# Editing a minibinder against a phage metallopeptidase domain

The target was the phage metallopeptidase domain-containing protein of Lactococcus hodotermopsidis.

Target sequence: MENYELIDAETKTCDAAFFLDLIAHSPARKLSLDEKMAIIESCQAAAISQFENLIELSPLSHIKNLGFKLVEDVAMENVPVFALCHSAEKKLTLNAKMIEKVEQRLQNFAKRDEKWAVNIKIVVLWHELFHMLEENDPTIYTRNAWIEKKFFNRVKKVPLECASEIGAIYFSKIATNLPFNPRVFELLA

Starting binder: MRWRRYRDLDGDYTFELLDPGDDETLRERIRRLWEEYKDSEAGKKYLAKQRELYEWLRTHKRFRR

Computed backbone of the complex, before any changes:
Amino acid sequence: MENYELIDAETKTCDAAFFLDLIAHSPARKLSLDEKMAIIESCQAAAISQFENLIELSPLSHIKNLGFKLVEDVAMENVPVFALCHSAEKKLTLNAKMIEKVEQRLQNFAKRDEKWAVNIKIVVLWHELFHMLEENDPTIYTRNAWIEKKFFNRVKKVPLECASEIGAIYFSKIATNLPFNPRVFELLA
Amino acid sequence: MRWRRYRDLDGDYTFELLDPGDDETLRERIRRLWEEYKDSEAGKKYLAKQRELYEWLRTHKRFRR
């Protein structure tokens, strides 16, 4: 029973904790908690707006309508992420090995609690679709977030790339009506 | 010593040393962050806003399920 109870506990953890973790590894890590929460709220608002604007189709249908192709790449197995989106090439590659591993664990967990009866591939597709929607919306907050940072005697504007990930994660959650933060799946990988 | 690299909006690279606490596992970080922030004033304010957002989502047919 090494992992179920520990992993299950994180399904009760607020989205903000998972998003604050992304900010903690970004240029914004030393901002106040109020400032970090404002960033999170702006990312959530962007995700909601993008989802409201979509017609009701599967995520795969949306991805195909945007001209993207799912491409198999054996080297993807060595990349520690569920998927990669190559917008310039209109190519999406999935980490089939990682997805299959998580699918097997979800099937076992679902025997204990139906909240785990989730098609993770669909969650991943919604996540990647958000990045494709970002490419088509140059004014979206998640691609235009930045902060000022002081480096020695200079002040520089540094882009906040984690905003794009926060938006994509939240987008996938609301699109699938998932009852916990999608980053919980990283604990199963 | 590990470094974090940032590319600014002018395209220049700058570097920042990583904090010693960056070695935590994801679960350890998430648990620590949740326990630290859930009872803070900022955390309570965020949770109140999220309850309002959840009620809005529940009543909006596009998001209801």

Every structure and binding outcome here came from computation, not experiment.

## Trial 1

The binder received leucine in place of Arg7, lysine in place of Leu9, glutamate in place of Asp19 and histidine in place of Tyr46. The set was predicted to be neutral and was not kept. The pose shifted, and loop positions 9 and 19 lost their contacts. In the second helix, Tyr46 had covered target Cys14, Ala16, Met37, Ile40 and Glu41; the smaller histidine ring retained Met37 and Glu41.

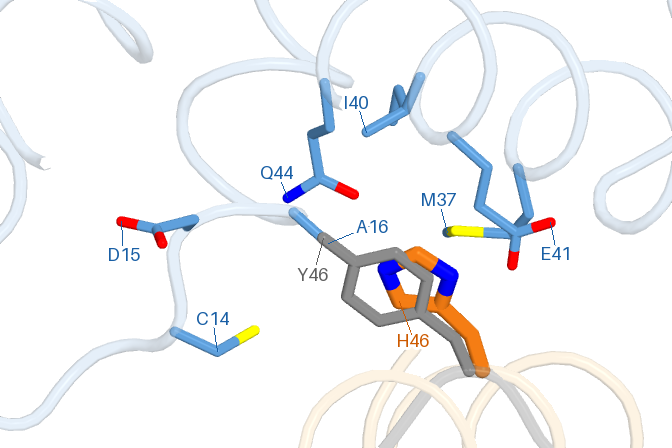
Histidine in place of Tyr46 near target Met37 and Glu41, with the old side chain gray, the new orange and target residues blue. Each close-up shows one of several predicted models, with close polar atoms joined by dashes; some don't hold up in repeat predictions, and the text doesn't count them.

## Trial 2

With histidine in place of Tyr6, tyrosine in place of Arg27, phenylalanine in place of Arg62 and serine in place of Arg65, predicted affinity was far lower. No reliable pose emerged, and the parent stayed. Arg62, in the binder's tail, had paired with target Glu56 and hydrogen-bonded to the backbone of Phe51 and Leu54. Phenylalanine can do neither, a possible cause.

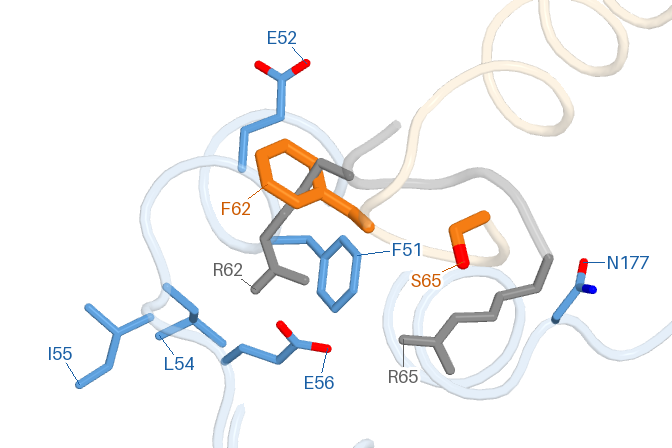
Phenylalanine in place of Arg62 and serine in place of Arg65, near target Phe51, Glu56 and Asn177.

## Trial 3

Lysine in place of Arg4, alanine in place of Thr14, valine in place of Glu16 and tyrosine in place of Trp56 were predicted to be harmless, but were not adopted. The pose moved, and strand positions 14 and 16 let go of the target, suggesting that their original contacts were dispensable.

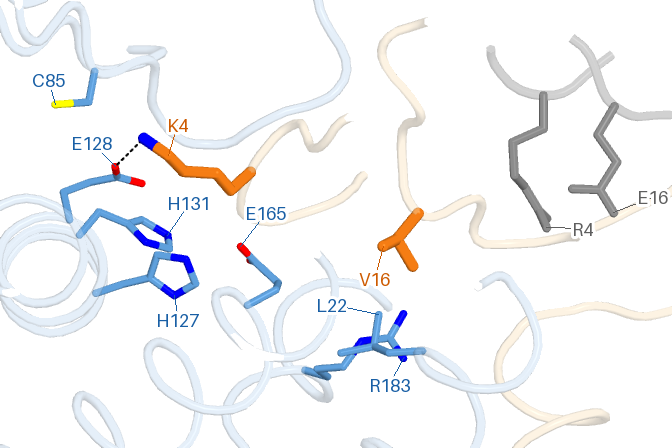
Lysine in place of Arg4 and valine in place of Glu16, with the old binder overlaid on the new pose near target His127 and Glu128.

## Trial 4

Alanine in place of Thr14, tryptophan in place of Phe15, valine in place of Ile30 and leucine in place of Tyr37 were predicted to be beneficial, and this design became the parent. In the first helix, Leu37 kept the tyrosine's contacts with target Leu20 and Leu33 and added Ala16 and Met37. A branched aliphatic side chain may fit that hydrophobic patch better, though it was not tested alone. Val30 still lay against target Thr13, Ala17 and Phe18, while Ala14 and Trp15 made no stable contact.

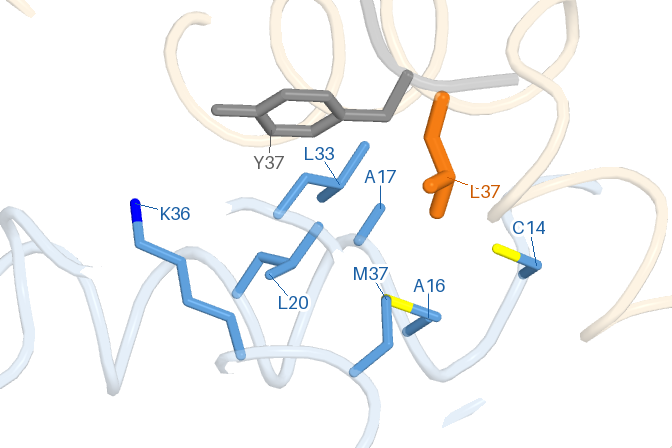
Leucine in place of Tyr37, among target Ala16, Leu20, Leu33 and Met37.

## Trial 5

The modelled interface deteriorated with aspartate in place of Arg4, phenylalanine in place of Leu9, leucine in place of Gln50 and arginine in place of Lys61, so the parent stood. The pose shifted, and position 50 in the second helix lost its hydrogen bond to target Gln44. The other edited residues had hardly engaged the target, leaving the cause uncertain.

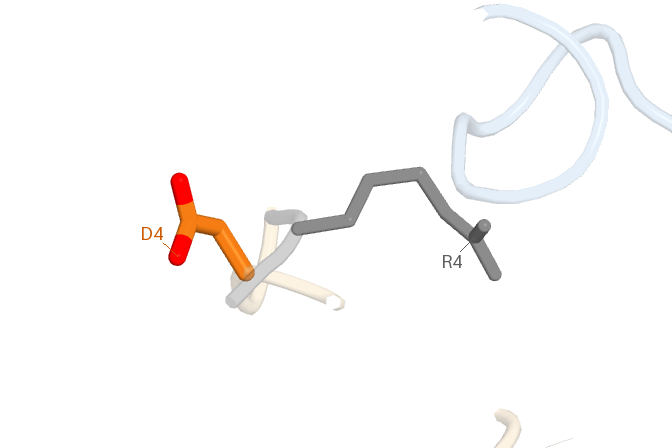
Aspartate in place of Arg4, with the old binder overlaid on the new pose and no target residue near enough to draw.

## Trial 6

Glutamate in place of Trp3, arginine in place of Leu18, alanine in place of Arg31 and aspartate in place of Trp34 left predicted affinity about level, and were dropped. In a shifted pose, the first helix lost Arg31's salt bridge to target Glu10. Asp34 hydrogen-bonded to the backbone of target Cys14, perhaps offsetting the lost tryptophan packing.

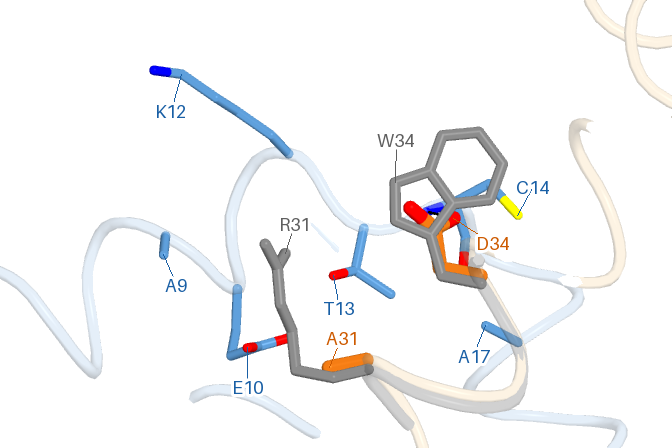
Aspartate in place of Trp34 and alanine in place of Arg31, near target Glu10, Thr13 and Cys14.

## Trial 7

Lysine in place of Arg29, serine in place of Val30, asparagine in place of Gln50 and isoleucine in place of Arg65 were predicted to be strongly deleterious, and were discarded. No dependable pose remained to inspect. Binder Arg29 had formed a salt bridge with target Asp21, and Val30 had covered Ala17 and Phe18, a nonpolar surface that probably suits serine poorly.

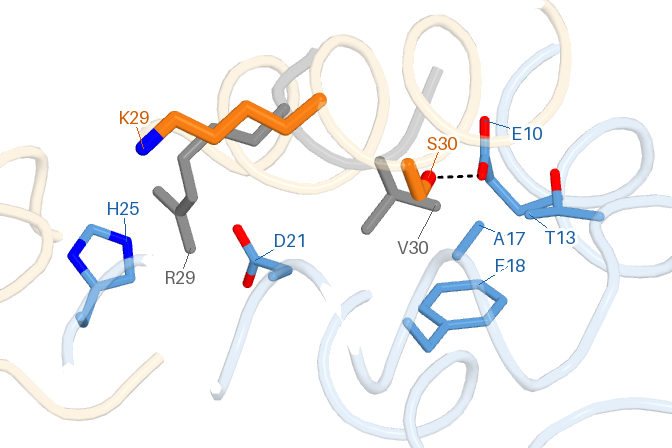
Serine in place of Val30 and lysine in place of Arg29, near target Ala17, Phe18 and Asp21.

## Trial 8

Predicted affinity was much lower with lysine in place of Leu33, arginine in place of Tyr46, phenylalanine in place of Leu57 and glutamate in place of Lys61. The parent remained, and the variant could not be placed with confidence. Binder Leu33 had rested on target Leu20, and Tyr46 on Met37 and Ile40, so both helices plausibly suffered from charge at hydrophobic contacts.

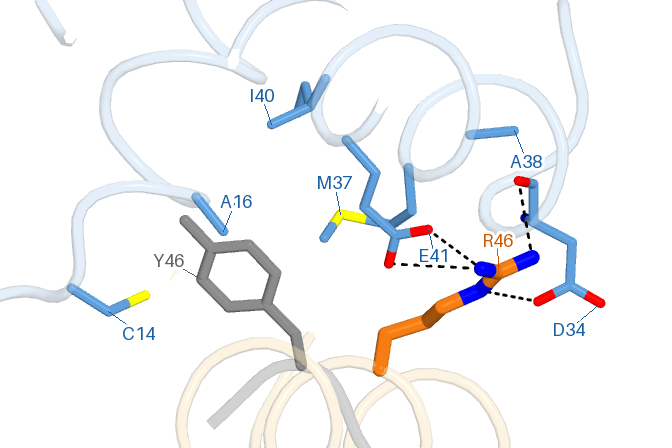
Arginine in place of Tyr46, near target Met37, Ile40 and Glu41.

## Trial 9

Serine in place of Arg2, alanine in place of Arg27, tyrosine in place of Trp56 and asparagine in place of His60 were predicted to be neutral and went no further. In the first helix, Ala27 lost target Leu6 but still touched Glu10, suggesting that a long side chain was optional. Tyr56 hydrogen-bonded to target Glu52.

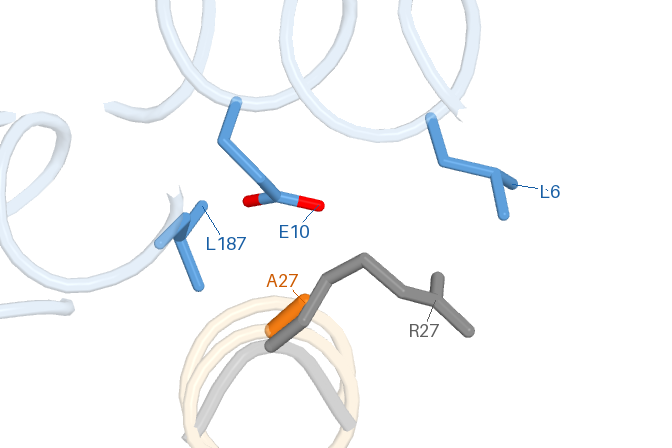
Alanine in place of Arg27, near target Leu6 and Glu10.

## Trial 10

The modelled interface held steady with proline in place of Arg7, phenylalanine in place of Glu16, valine in place of Leu18 and arginine in place of Ala42; none was retained. The pose shifted, bringing Phe16 onto target Val81 and Val18 onto Pro80. In the second helix, Arg42 added salt bridges to target Asp34 and Glu41, yet the extra contacts brought no net predicted gain.

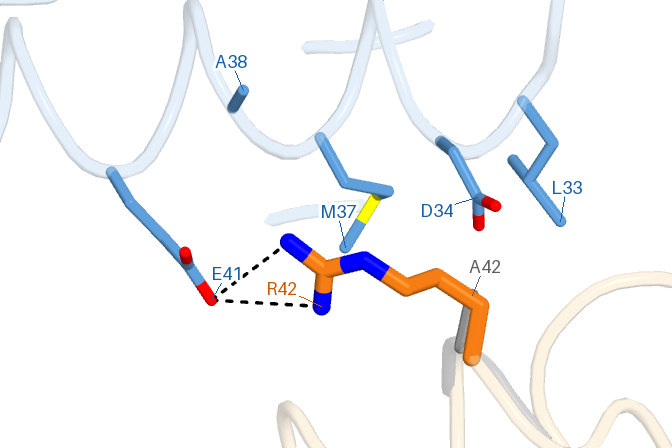
Arginine in place of Ala42, near target Leu33, Asp34 and Glu41.

## Trial 11

Glutamine in place of Arg2, phenylalanine in place of Tyr13, asparagine in place of Tyr46 and phenylalanine in place of Tyr54 were predicted to be very harmful, and were rejected. Of these, only Tyr46 had held the target steadily. Asparagine kept just target Met37, losing Ala16, Ile40, Glu41 and the hydrogen bond to Gln44, which made the missing ring the likeliest cause.

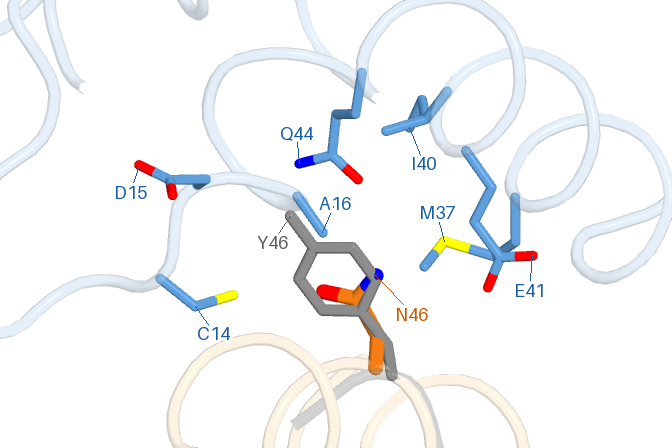
Asparagine in place of Tyr46, near target Met37, Ile40 and Gln44.

## Trial 12

With tyrosine in place of Arg7, arginine in place of Leu26, methionine in place of Gln50 and methionine in place of Leu57, predicted affinity barely moved and the parent stayed. In the first helix, Arg26 traded packing on target Leu187 for a salt bridge to Glu186, though close to positively charged Arg183. Met50 gave up the hydrogen bond to target Gln44, which therefore seemed replaceable.

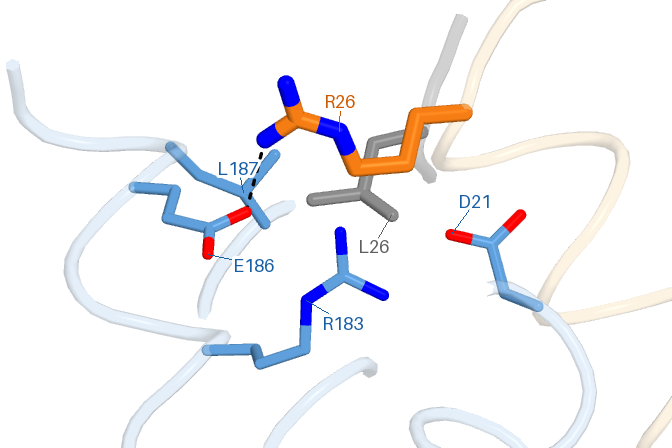
Arginine in place of Leu26, near target Arg183, Glu186 and Leu187.

## Trial 13

Tyrosine in place of Arg2, asparagine in place of Arg4, methionine in place of Leu47 and glutamine in place of Lys49 were predicted to be harmless, without displacing the parent. The pose shifted, and the second helix lost Leu47's contact with target Cys14 and Lys49's salt bridge to Glu41. Neither appeared essential.

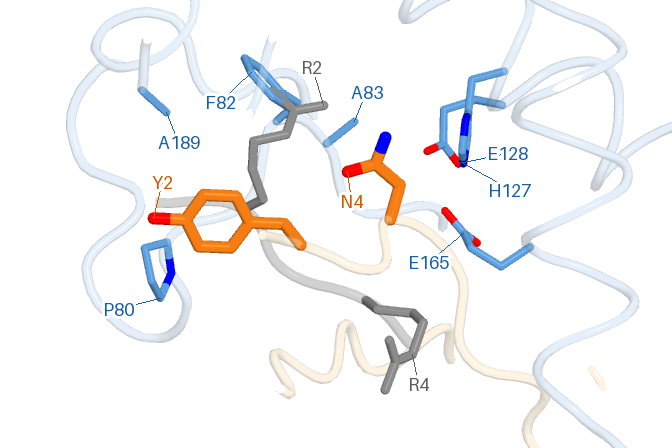
Asparagine in place of Arg4 and tyrosine in place of Arg2, with the old binder overlaid on the new pose near target Phe82 and Glu165.

## Trial 14

Serine in place of Tyr13, glycine in place of Arg27, tyrosine in place of Arg31 and arginine in place of Tyr46 gave lower predicted affinity and were set aside. Arg46 formed salt bridges with target Asp34 and Glu41 but left Ala16, Ile40 and Gln44. Charge pairing apparently could not replace the ring's packing, although the first helix also lost its salt bridge to target Glu10.

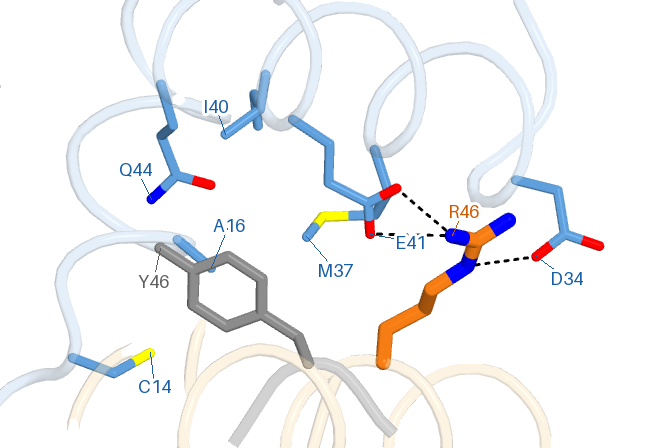
Arginine in place of Tyr46, near target Asp34, Met37 and Glu41.

## Trial 15

Histidine in place of Tyr6, histidine in place of Arg7, phenylalanine in place of Val30 and histidine in place of Trp56 were predicted to be neutral, leaving the parent unchanged. In a shifted pose, Phe30 kept target Phe18 and exchanged Thr13 and Ala17 for Asp21, Arg183 and Leu187. This site seemed to accept nonpolar residues of several sizes.

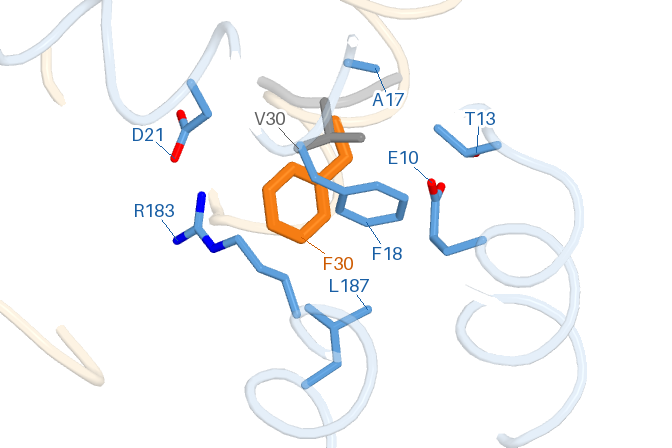
Phenylalanine in place of Val30, near target Phe18, Arg183 and Leu187.

## Trial 16

The modelled interface deteriorated sharply with tyrosine in place of Arg4, glutamate in place of Leu26, alanine in place of Leu37 and glutamate in place of Lys49, and the parent was kept. Ala37 reached only target Leu33. Glu26 paired with target Arg183 but sat near Asp21 and Glu186, while Glu49 faced Glu41. Lost packing and charge repulsion may both have contributed.

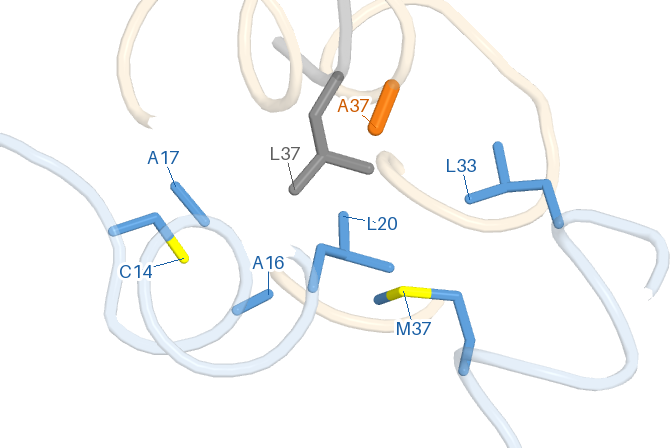
Alanine in place of Leu37, near target Leu20, Leu33 and Met37.

## Trial 17

Glutamine in place of Trp3, arginine in place of Tyr13, arginine in place of Leu18 and tyrosine in place of Pro20 were predicted to be beneficial, making this the new parent. None of these positions had held the target steadily before. In the new pose, strand residue Arg13 paired its backbone with target Cys85, hydrogen-bonded to Ser164 and lay against His131 and Arg143, despite the latter's like charge. In the following loop, Arg18 met target Leu22 and Tyr20 met His25. The repositioned strand may explain the gain, but no edit was isolated.

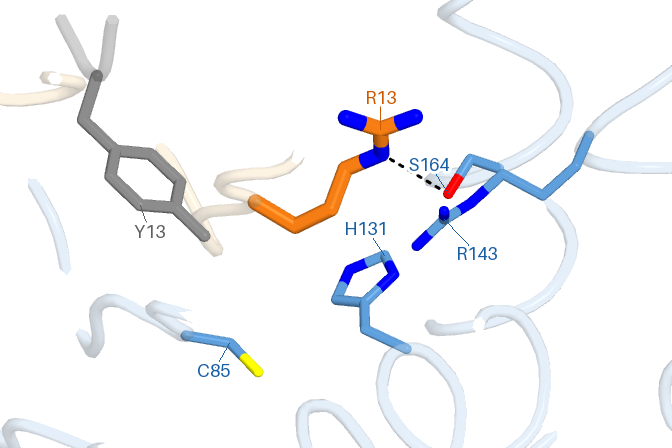
Arginine in place of Tyr13, with the old binder overlaid on the new pose near target Cys85, His131, Arg143 and Ser164.

## Trial 18

Asparagine in place of Glu16, phenylalanine in place of Leu37, lysine in place of Tyr46 and methionine in place of Trp56 were predicted to be highly deleterious, and were not kept. Phe37 preserved the leucine's contacts, but Lys46 retained only target Met37 while pairing with Asp34. Losing the ring again seemed costly, though binder Tyr6 also left target Val79, Pro80 and Val81.

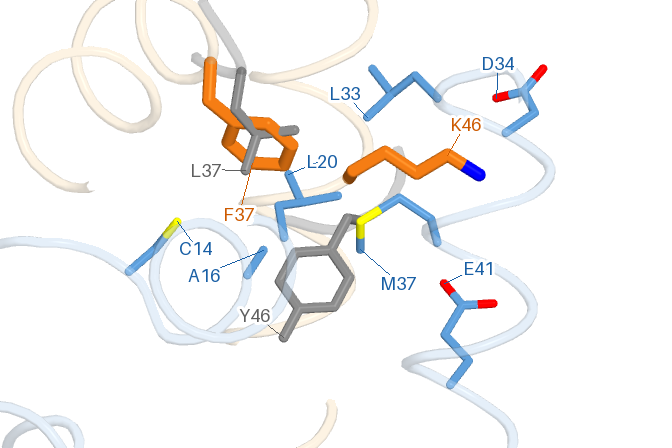
Phenylalanine in place of Leu37 and lysine in place of Tyr46, near target Leu20, Asp34 and Met37.

## What the predictions favor

The best design came from trial 17 and also carried the edits of trial 4. Its modelled interface was confident and ranked far above the starting one.

Final binder: MRQRRYRDLDGDRAWELRDYGDDETLRERVRRLWEELKDSEAGKKYLAKQRELYEWLRTHKRFRR

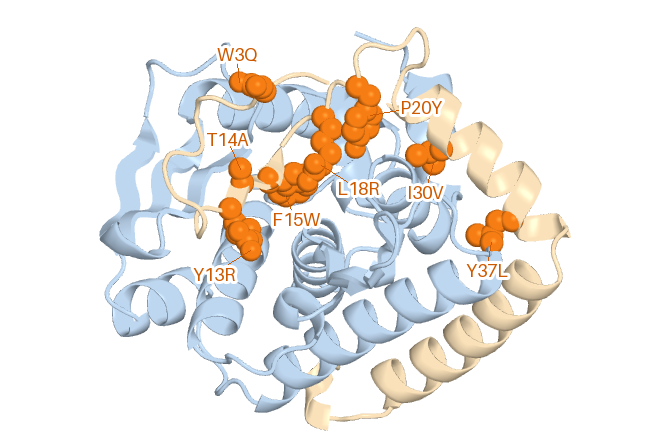
The final complex, with the target pale blue, the binder pale orange and side chains that differ from the start as orange spheres.

The predictions favored nonpolar residues at binder positions 30, 33 and 37, covering target Ala16, Ala17, Phe18, Leu20 and Met37, with leucine at 37. Position 46 called for a ring against target Met37 and Ile40: tyrosine served and histidine was tolerated, whereas every set containing arginine, lysine or asparagine there lowered predicted affinity.

The final model also paired binder Arg13, Trp15 and Leu17 through their backbones with the target segment from Pro80 to Cys85. Trp15, idle when introduced, now packed against target Phe82, Val123, Val124 and His127, suggesting room for a large aromatic. Binder Arg29 held target Asp21, and Arg62 and Phe63 gripped the region around target Phe51, though their individual worth remained untested.

The predictions argued against small or charged residues at the central hydrophobic contacts, and against acids at binder positions 26 and 49, beside target carboxylates. Extra salt bridges did not appear to compensate for lost packing.